The target is TPD1, from commelinids.

Target sequence: MGEEECSKDDILLYQGATAPLPNGIPTYTVQILNACPTRCSVADIHVRCGWFSSARLINPLLFRRLRFDDCLVNDGAALASGESLSFQYANTYRYPLSVSSVACC

Starting minibinder: QTDLSKISDRKIKFVHEILFKKLKNLLKTQGASMSDEDRKELELLINKFEMAKELGKKDLNARKEAINKALEFESYMIKLAKQ

Predicted structure:
Amino acid sequence: MGEEECSKDDILLYQGATAPLPNGIPTYTVQILNACPTRCSVADIHVRCGWFSSARLINPLLFRRLRFDDCLVNDGAALASGESLSFQYANTYRYPLSVSSVACC
Amino acid sequence: QTDLSKISDRKIKFVHEILFKKLKNLLKTQGASMSDEDRKELELLINKFEMAKELGKKDLNARKEAINKALEFESYMIKLAKQ
């Protein structure tokens, strides 16, 4: 057959340093992309995030911590194949974010 | 997880096509409001994606390089748009 099933590895998470806040606190822009080629929507995307906290407010519908080391993306709503979302956080160091679980179509 | 080495060659090609379309759309929708410098950088990046596509199966590293550059550029542009 040859087509690959969608999995958490098909959710690409990239973060890059961006310009600090005026008060000097570093910022990081996070992009999350559904790269599943099967036109599968992917929902319930969870991210390992430690004790994630941001000095700048993030829209909680885009990204929020549910509990230690468990952050929710897009309020659990699906990302269609090829869709992405992004947010910025402010912290003195970069969080080692990684996708922990997803629900594939 | 930004490590493209863990993504299959087929998926690398798919990600390349997704980002290529997004970059062209960004130029189309936001190009007039960008600085000349940012617009020129975006145009060079789009050309890099086009060249990597022409290399085809022979040089997936060119696609991976273009993907990394595109993610960095989009991250930068998202920050600027929020000022």

All structures and binding outcomes here are computed predictions, with no measurements behind them.

The first mutant combines p.Lys22Gln and p.Lys79Arg in the starting binder, our initial baseline. Lys22 hydrogen-bonds to target Ser84, while Lys79 lies against target Thr18, Ala19 and Gln88, near the like-charged Arg56. Predicted binding weakens. The model cannot place the mutant reliably, and the effects of the two substitutions cannot be separated.

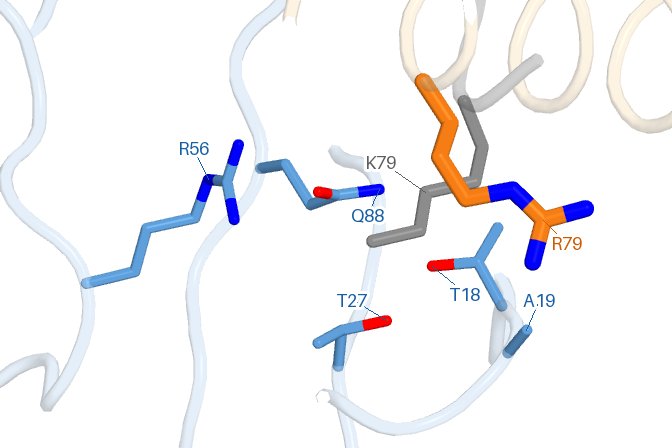
Binder p.Lys79Arg, old side chain gray and new orange, with target Thr18, Ala19, Arg56 and Gln88 in blue. The close-ups each come from a single predicted structure, whose polar contacts are dashed; the text goes by what most predictions agree on, which may be fewer bonds.

Next come p.Arg10His and p.Phe14Tyr, in helix 1. Arg10 forms a salt bridge with target Glu3, and Phe14 covers target Ala35, Cys36 and Pro37. Predicted binding holds steady. His10 hydrogen-bonds to target Glu4, and Tyr14 keeps the ring's packing while hydrogen-bonding to target Ser81. Binder Lys11 loses its salt bridge to Glu4, so gains and losses may cancel.

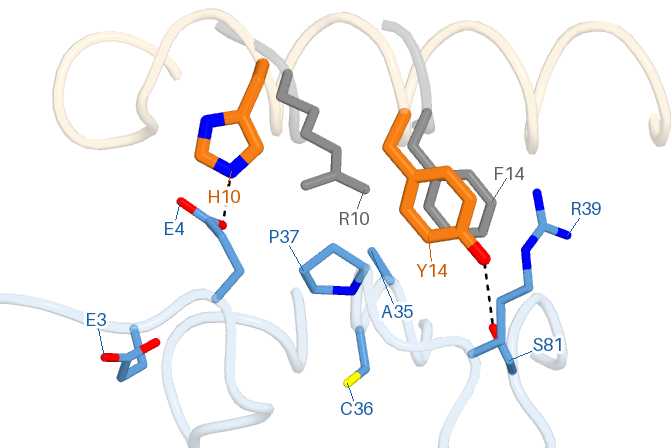
Substitutions p.Arg10His and p.Phe14Tyr with target Glu3, Glu4, Ala35, Cys36, Pro37 and Ser81.

In helix 3, p.Glu72Met replaces a glutamate that only grazes target Tyr14. Modelled binding is essentially unchanged. Methionine makes equally little contact, suggesting a peripheral position.

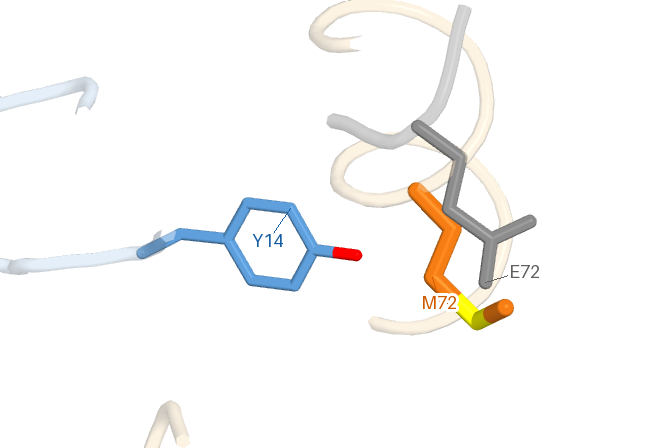
Substitution p.Glu72Met beside target Tyr14.

With p.Lys22Asn, the binder's hydrogen-bond donor to target Ser84 changes alone. This is predicted to weaken binding. No dependable complex emerges, but asparagine may be too short to reach the serine.

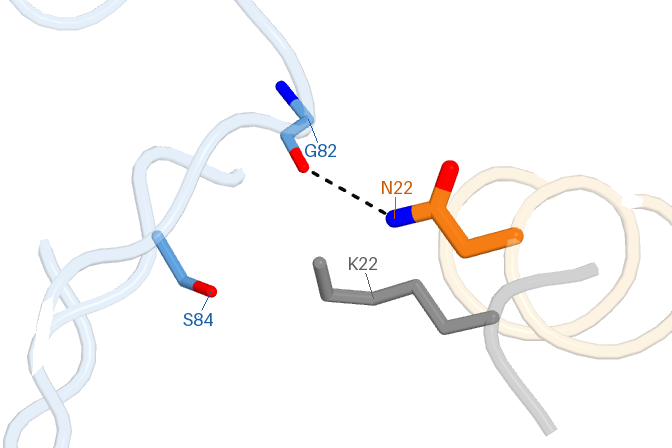
Substitution p.Lys22Asn with target Gly82 and Ser84.

Another mutant pairs p.Ser75Ala, at a contact with target Thr29, and p.Lys79Arg, at the lysine near target Arg56. The predicted effect is neutral. Ala75 still meets Thr29, so the serine hydroxyl seems dispensable. Arg79 keeps a positive charge and rests on target Thr18 and Ala19.

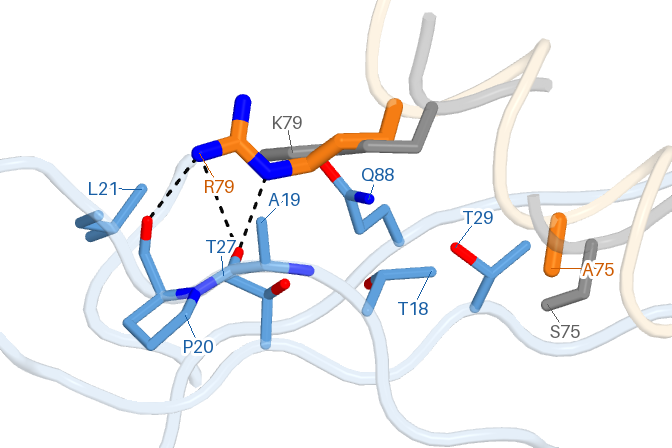
Substitutions p.Ser75Ala and p.Lys79Arg with target Thr18, Ala19, Thr29 and Gln88.

Binder Ile78 sits against target Thr29, Gln31 and Ser86, and p.Ile78Tyr makes it aromatic. Computed binding stays about level. Tyrosine retains Thr29 and trades the other partners for target Gln88, apparently an even exchange.

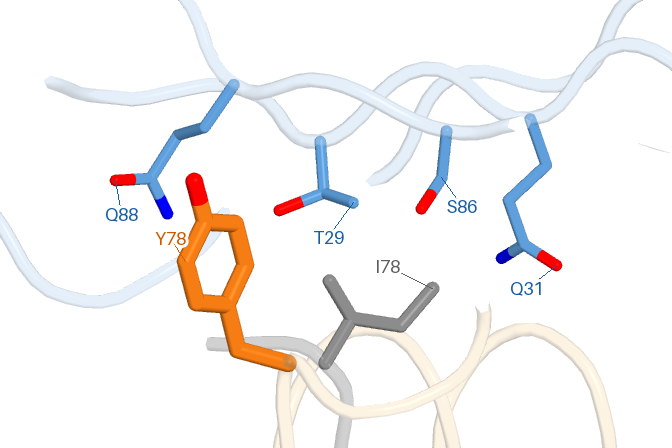
Substitution p.Ile78Tyr with target Thr29, Gln31, Ser86 and Gln88.

The substitution p.Arg10Ala removes the arginine paired with target Glu3. It makes little difference to predicted binding. Alanine has no lasting target contact, so the salt bridge probably contributes little, as is common where water competes for charged groups.

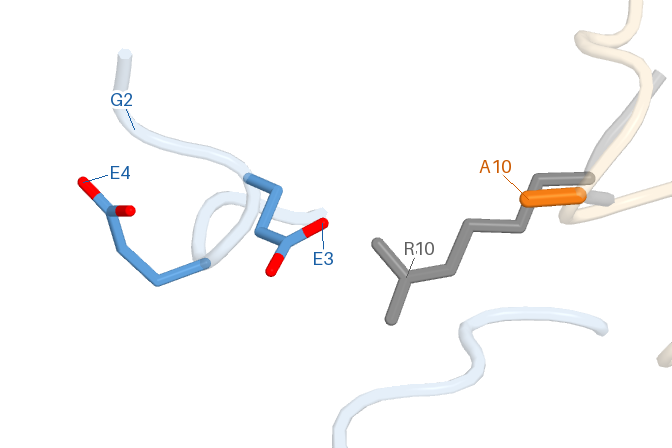
Substitution p.Arg10Ala near target Gly2, Glu3 and Glu4.

With p.Phe14Ala, the binder gives up the ring lying over target Ala35, Cys36 and Pro37. Binding is expected to weaken. The mutant has no convincing docked arrangement, and a methyl group presumably cannot cover this nonpolar loop patch as phenylalanine or tyrosine does.

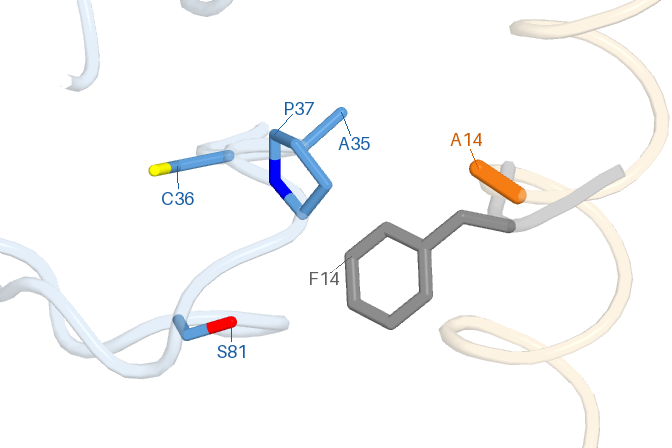
Substitution p.Phe14Ala with target Ala35, Cys36, Pro37 and Ser81.

Back in helix 3, p.Ile78Asp replaces the isoleucine touching target Thr29, Gln31 and Ser86. The prediction is weaker binding, with no well-defined complex. Aspartate probably offers too little packing surface and is costly to strip of water, unlike the larger, uncharged isoleucine and tyrosine.

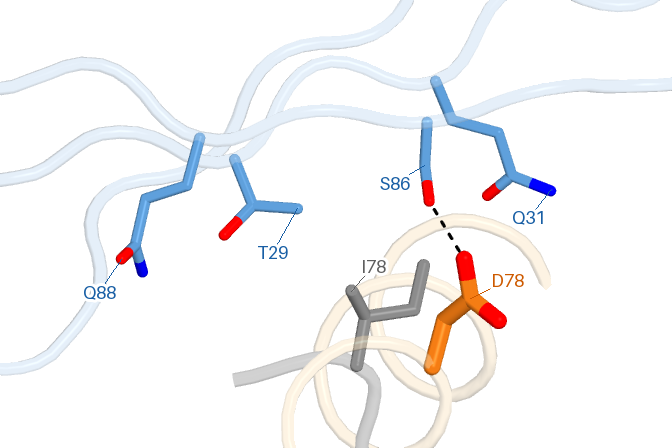
Substitution p.Ile78Asp with target Thr29, Gln31, Ser86 and Gln88.

Still on the starting baseline, p.Lys79Ala shortens the lysine that contacts target Thr18, Ala19 and Gln88 near Arg56. Predicted binding strengthens greatly, and this mutant becomes the baseline. Ala79 touches only Thr18, while binder Ile18 gains contact with target Leu33. Removing a long, positive side chain near a target arginine likely outweighs the lost packing.

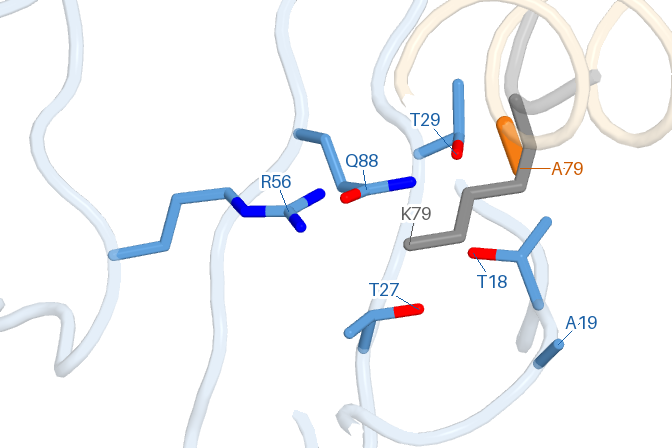
Substitution p.Lys79Ala with target Thr18, Ala19, Arg56 and Gln88.

That alanine, resting on target Thr18, is enlarged by p.Ala79His. Modelled binding hardly moves, so alanine stays. Histidine adds target Ala19 and a hydrogen bond to target Gln88, while binder Ile18 loses target Leu33. Its tolerance fits the charge explanation, since histidine is mostly neutral.

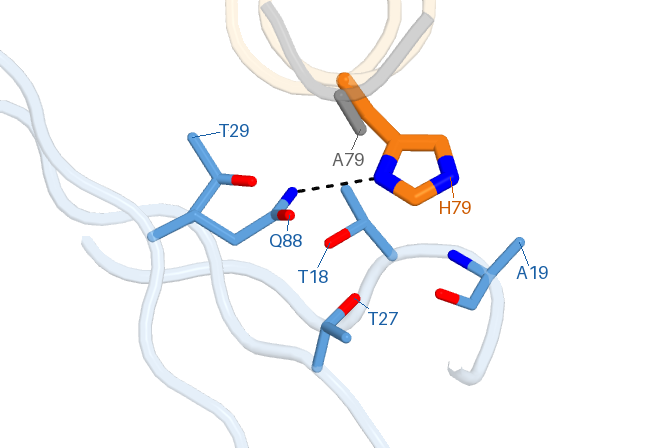
Substitution p.Ala79His with target Thr18, Ala19 and Gln88.

In the binder's N-terminal loop, p.Leu4Phe alters a leucine that just brushes target Leu12. No appreciable change in binding is predicted. The ring finds no steady partner, and a new salt bridge between binder Arg10 and target Glu4 brings no evident benefit.

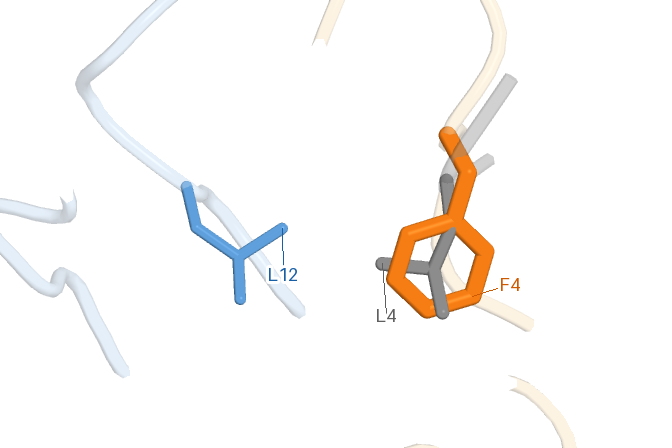
Substitution p.Leu4Phe near target Leu12.

The pair p.Phe14Val and p.Val15Asp changes neighbors in helix 1, where Phe14 covers target Ala35, Cys36 and Pro37 and Val15 meets target Leu12. Predicted binding weakens sharply. The binder's placement becomes uncertain. Losing the ring and putting a charge beside leucine could both hurt, though their shares are unknown.

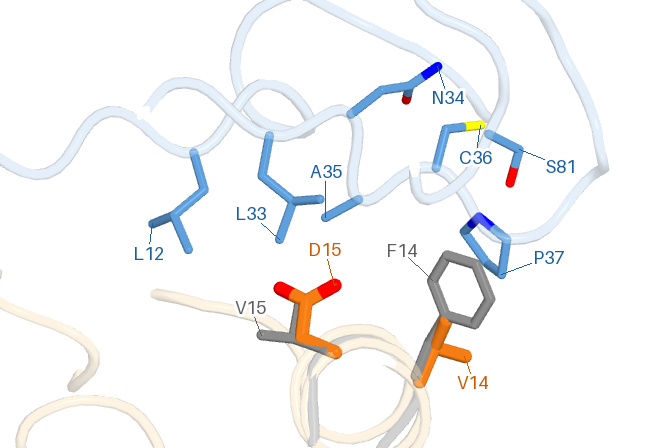
Substitutions p.Phe14Val and p.Val15Asp, laid onto the baseline's pose, with target Leu12, Ala35, Cys36 and Pro37.

Binder Leu71 leans on target Tyr14 and has a backbone hydrogen bond to target Gln31; p.Leu71Phe gives it a ring. This strengthens predicted binding and joins the baseline. Phe71 keeps both interactions and also packs against Gln31, probably because its broad face covers more of the target's strands. Elsewhere, binder Thr2 gains contacts with target Leu12 and Leu13.

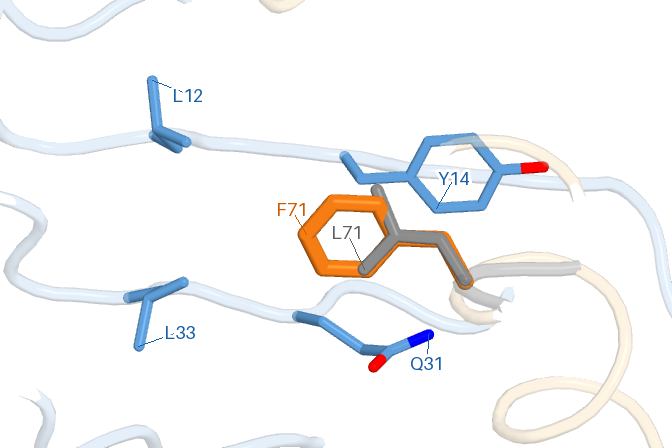
Substitution p.Leu71Phe with target Leu12, Tyr14, Gln31 and Leu33.

The next mutant carries p.Thr2Val and p.Lys82Ala. Thr2 touches target Leu12 and hydrogen-bonds to the backbone of target Leu13, while Lys82 scarcely reaches target Arg56 and Gln88. Binding is predicted to strengthen, and both substitutions are carried forward. Val2 keeps Leu12 without the hydrogen bonds, and Ala82 remains marginal. Binder Leu4, Lys6 and Phe71 gain contacts with target Leu12, Asp9 and Leu33, respectively. Better nonpolar packing or less positive charge near Arg56 could be responsible, but neither substitution is tested alone.

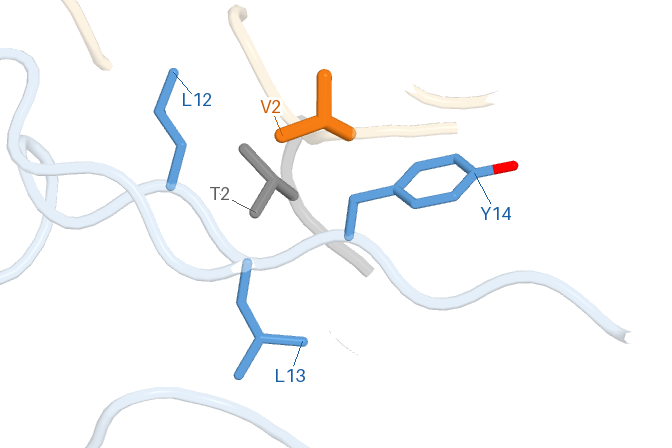
Substitution p.Thr2Val with target Leu12, Leu13 and Tyr14.

Binder Phe71 now spans target Tyr14, Gln31 and Leu33, and p.Phe71Ile exchanges it for a branched aliphatic residue. Computed binding weakens. Isoleucine keeps the backbone hydrogen bond but packs only against Tyr14, and binder Val15 loses target Leu12. Like leucine, it seems to lack the ring's reach.

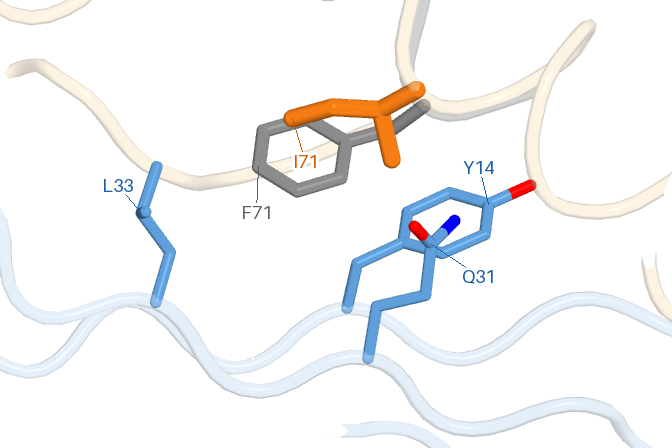
Substitution p.Phe71Ile with target Tyr14, Gln31 and Leu33.

With p.Phe71His, a polar ring replaces the phenyl group over those same target residues. Weaker binding is again predicted. Histidine adds a hydrogen bond to target Gln31 but retains packing only with target Tyr14, and binder Leu4 loses target Leu12. The site appears to value a broad nonpolar face above an extra hydrogen bond.

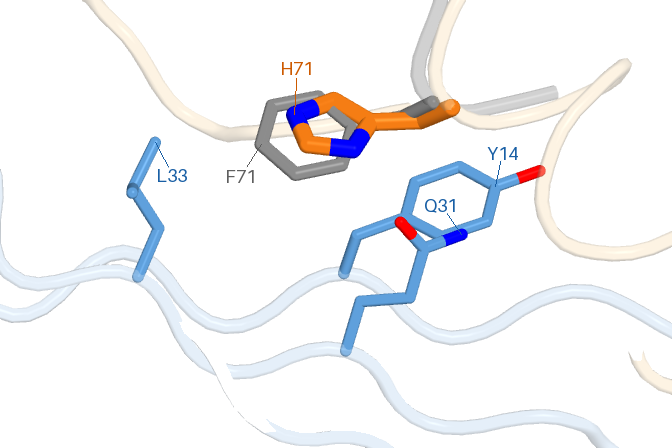
Substitution p.Phe71His with target Tyr14, Gln31 and Leu33.

The substitution p.Ala79Leu adds nonpolar bulk where alanine meets target Thr18. It weakens modelled binding. Leucine also reaches target Ala19, while binder Lys11 loses its packing against target Glu4. These contacts do not clearly explain the result, and neither does size alone, since histidine is tolerated.

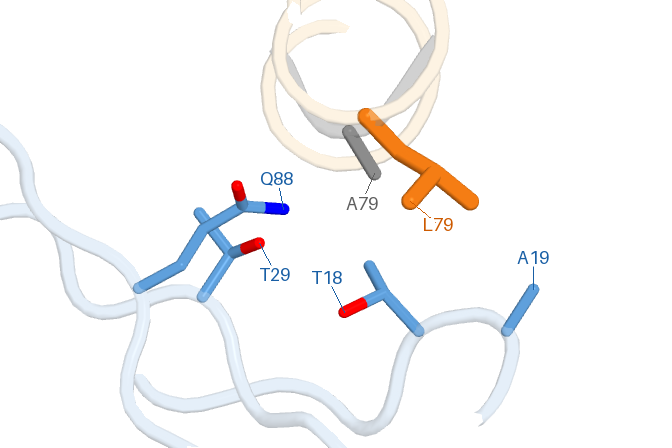
Substitution p.Ala79Leu with target Thr18, Ala19, Thr29 and Gln88.

The best design in the series carries p.Thr2Val, p.Leu71Phe, p.Lys79Ala and p.Lys82Ala. Its interface is modelled with confidence, and its predicted binding is far stronger than that of the starting binder.

Its sequence: QVDLSKISDRKIKFVHEILFKKLKNLLKTQGASMSDEDRKELELLINKFEMAKELGKKDLNARKEAINKAFEFESYMIALAAQ

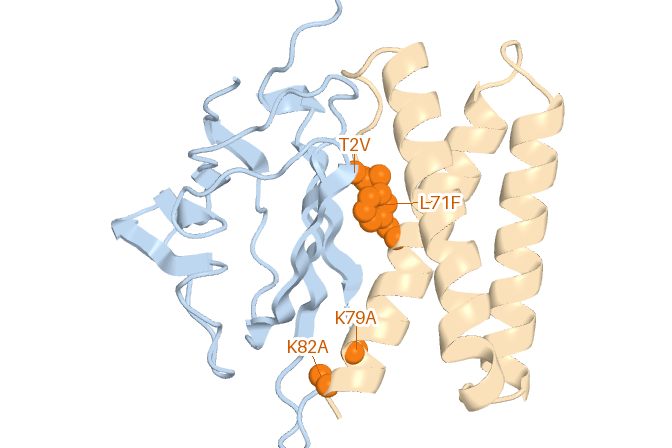
The whole complex, with the target pale blue, the binder pale orange and side chains that differ from the start as orange spheres.

Against TPD1, the predictions favor two aromatic anchors. Binder position 14 needs a ring over target Ala35, Cys36 and Pro37, with tyrosine apparently able to stand in for phenylalanine. Position 71 prefers phenylalanine to leucine, isoleucine or histidine across target Tyr14, Gln31 and Leu33. In support, binder Val2, Leu4, Ile7 and Val15 gather nonpolar surface around target Leu12, binder Lys22 reaches target Ser84, and position 78 wants a bulky, uncharged side chain against target Thr29.

At binder position 79, the predictions favor alanine, with histidine comparable, and replacing the lysine there gives the largest predicted gain. They argue against positive charge or leucine at 79, aspartate at 78, a small residue at 14 and a short amide at 22. Binder positions 10 and 72 appear more forgiving.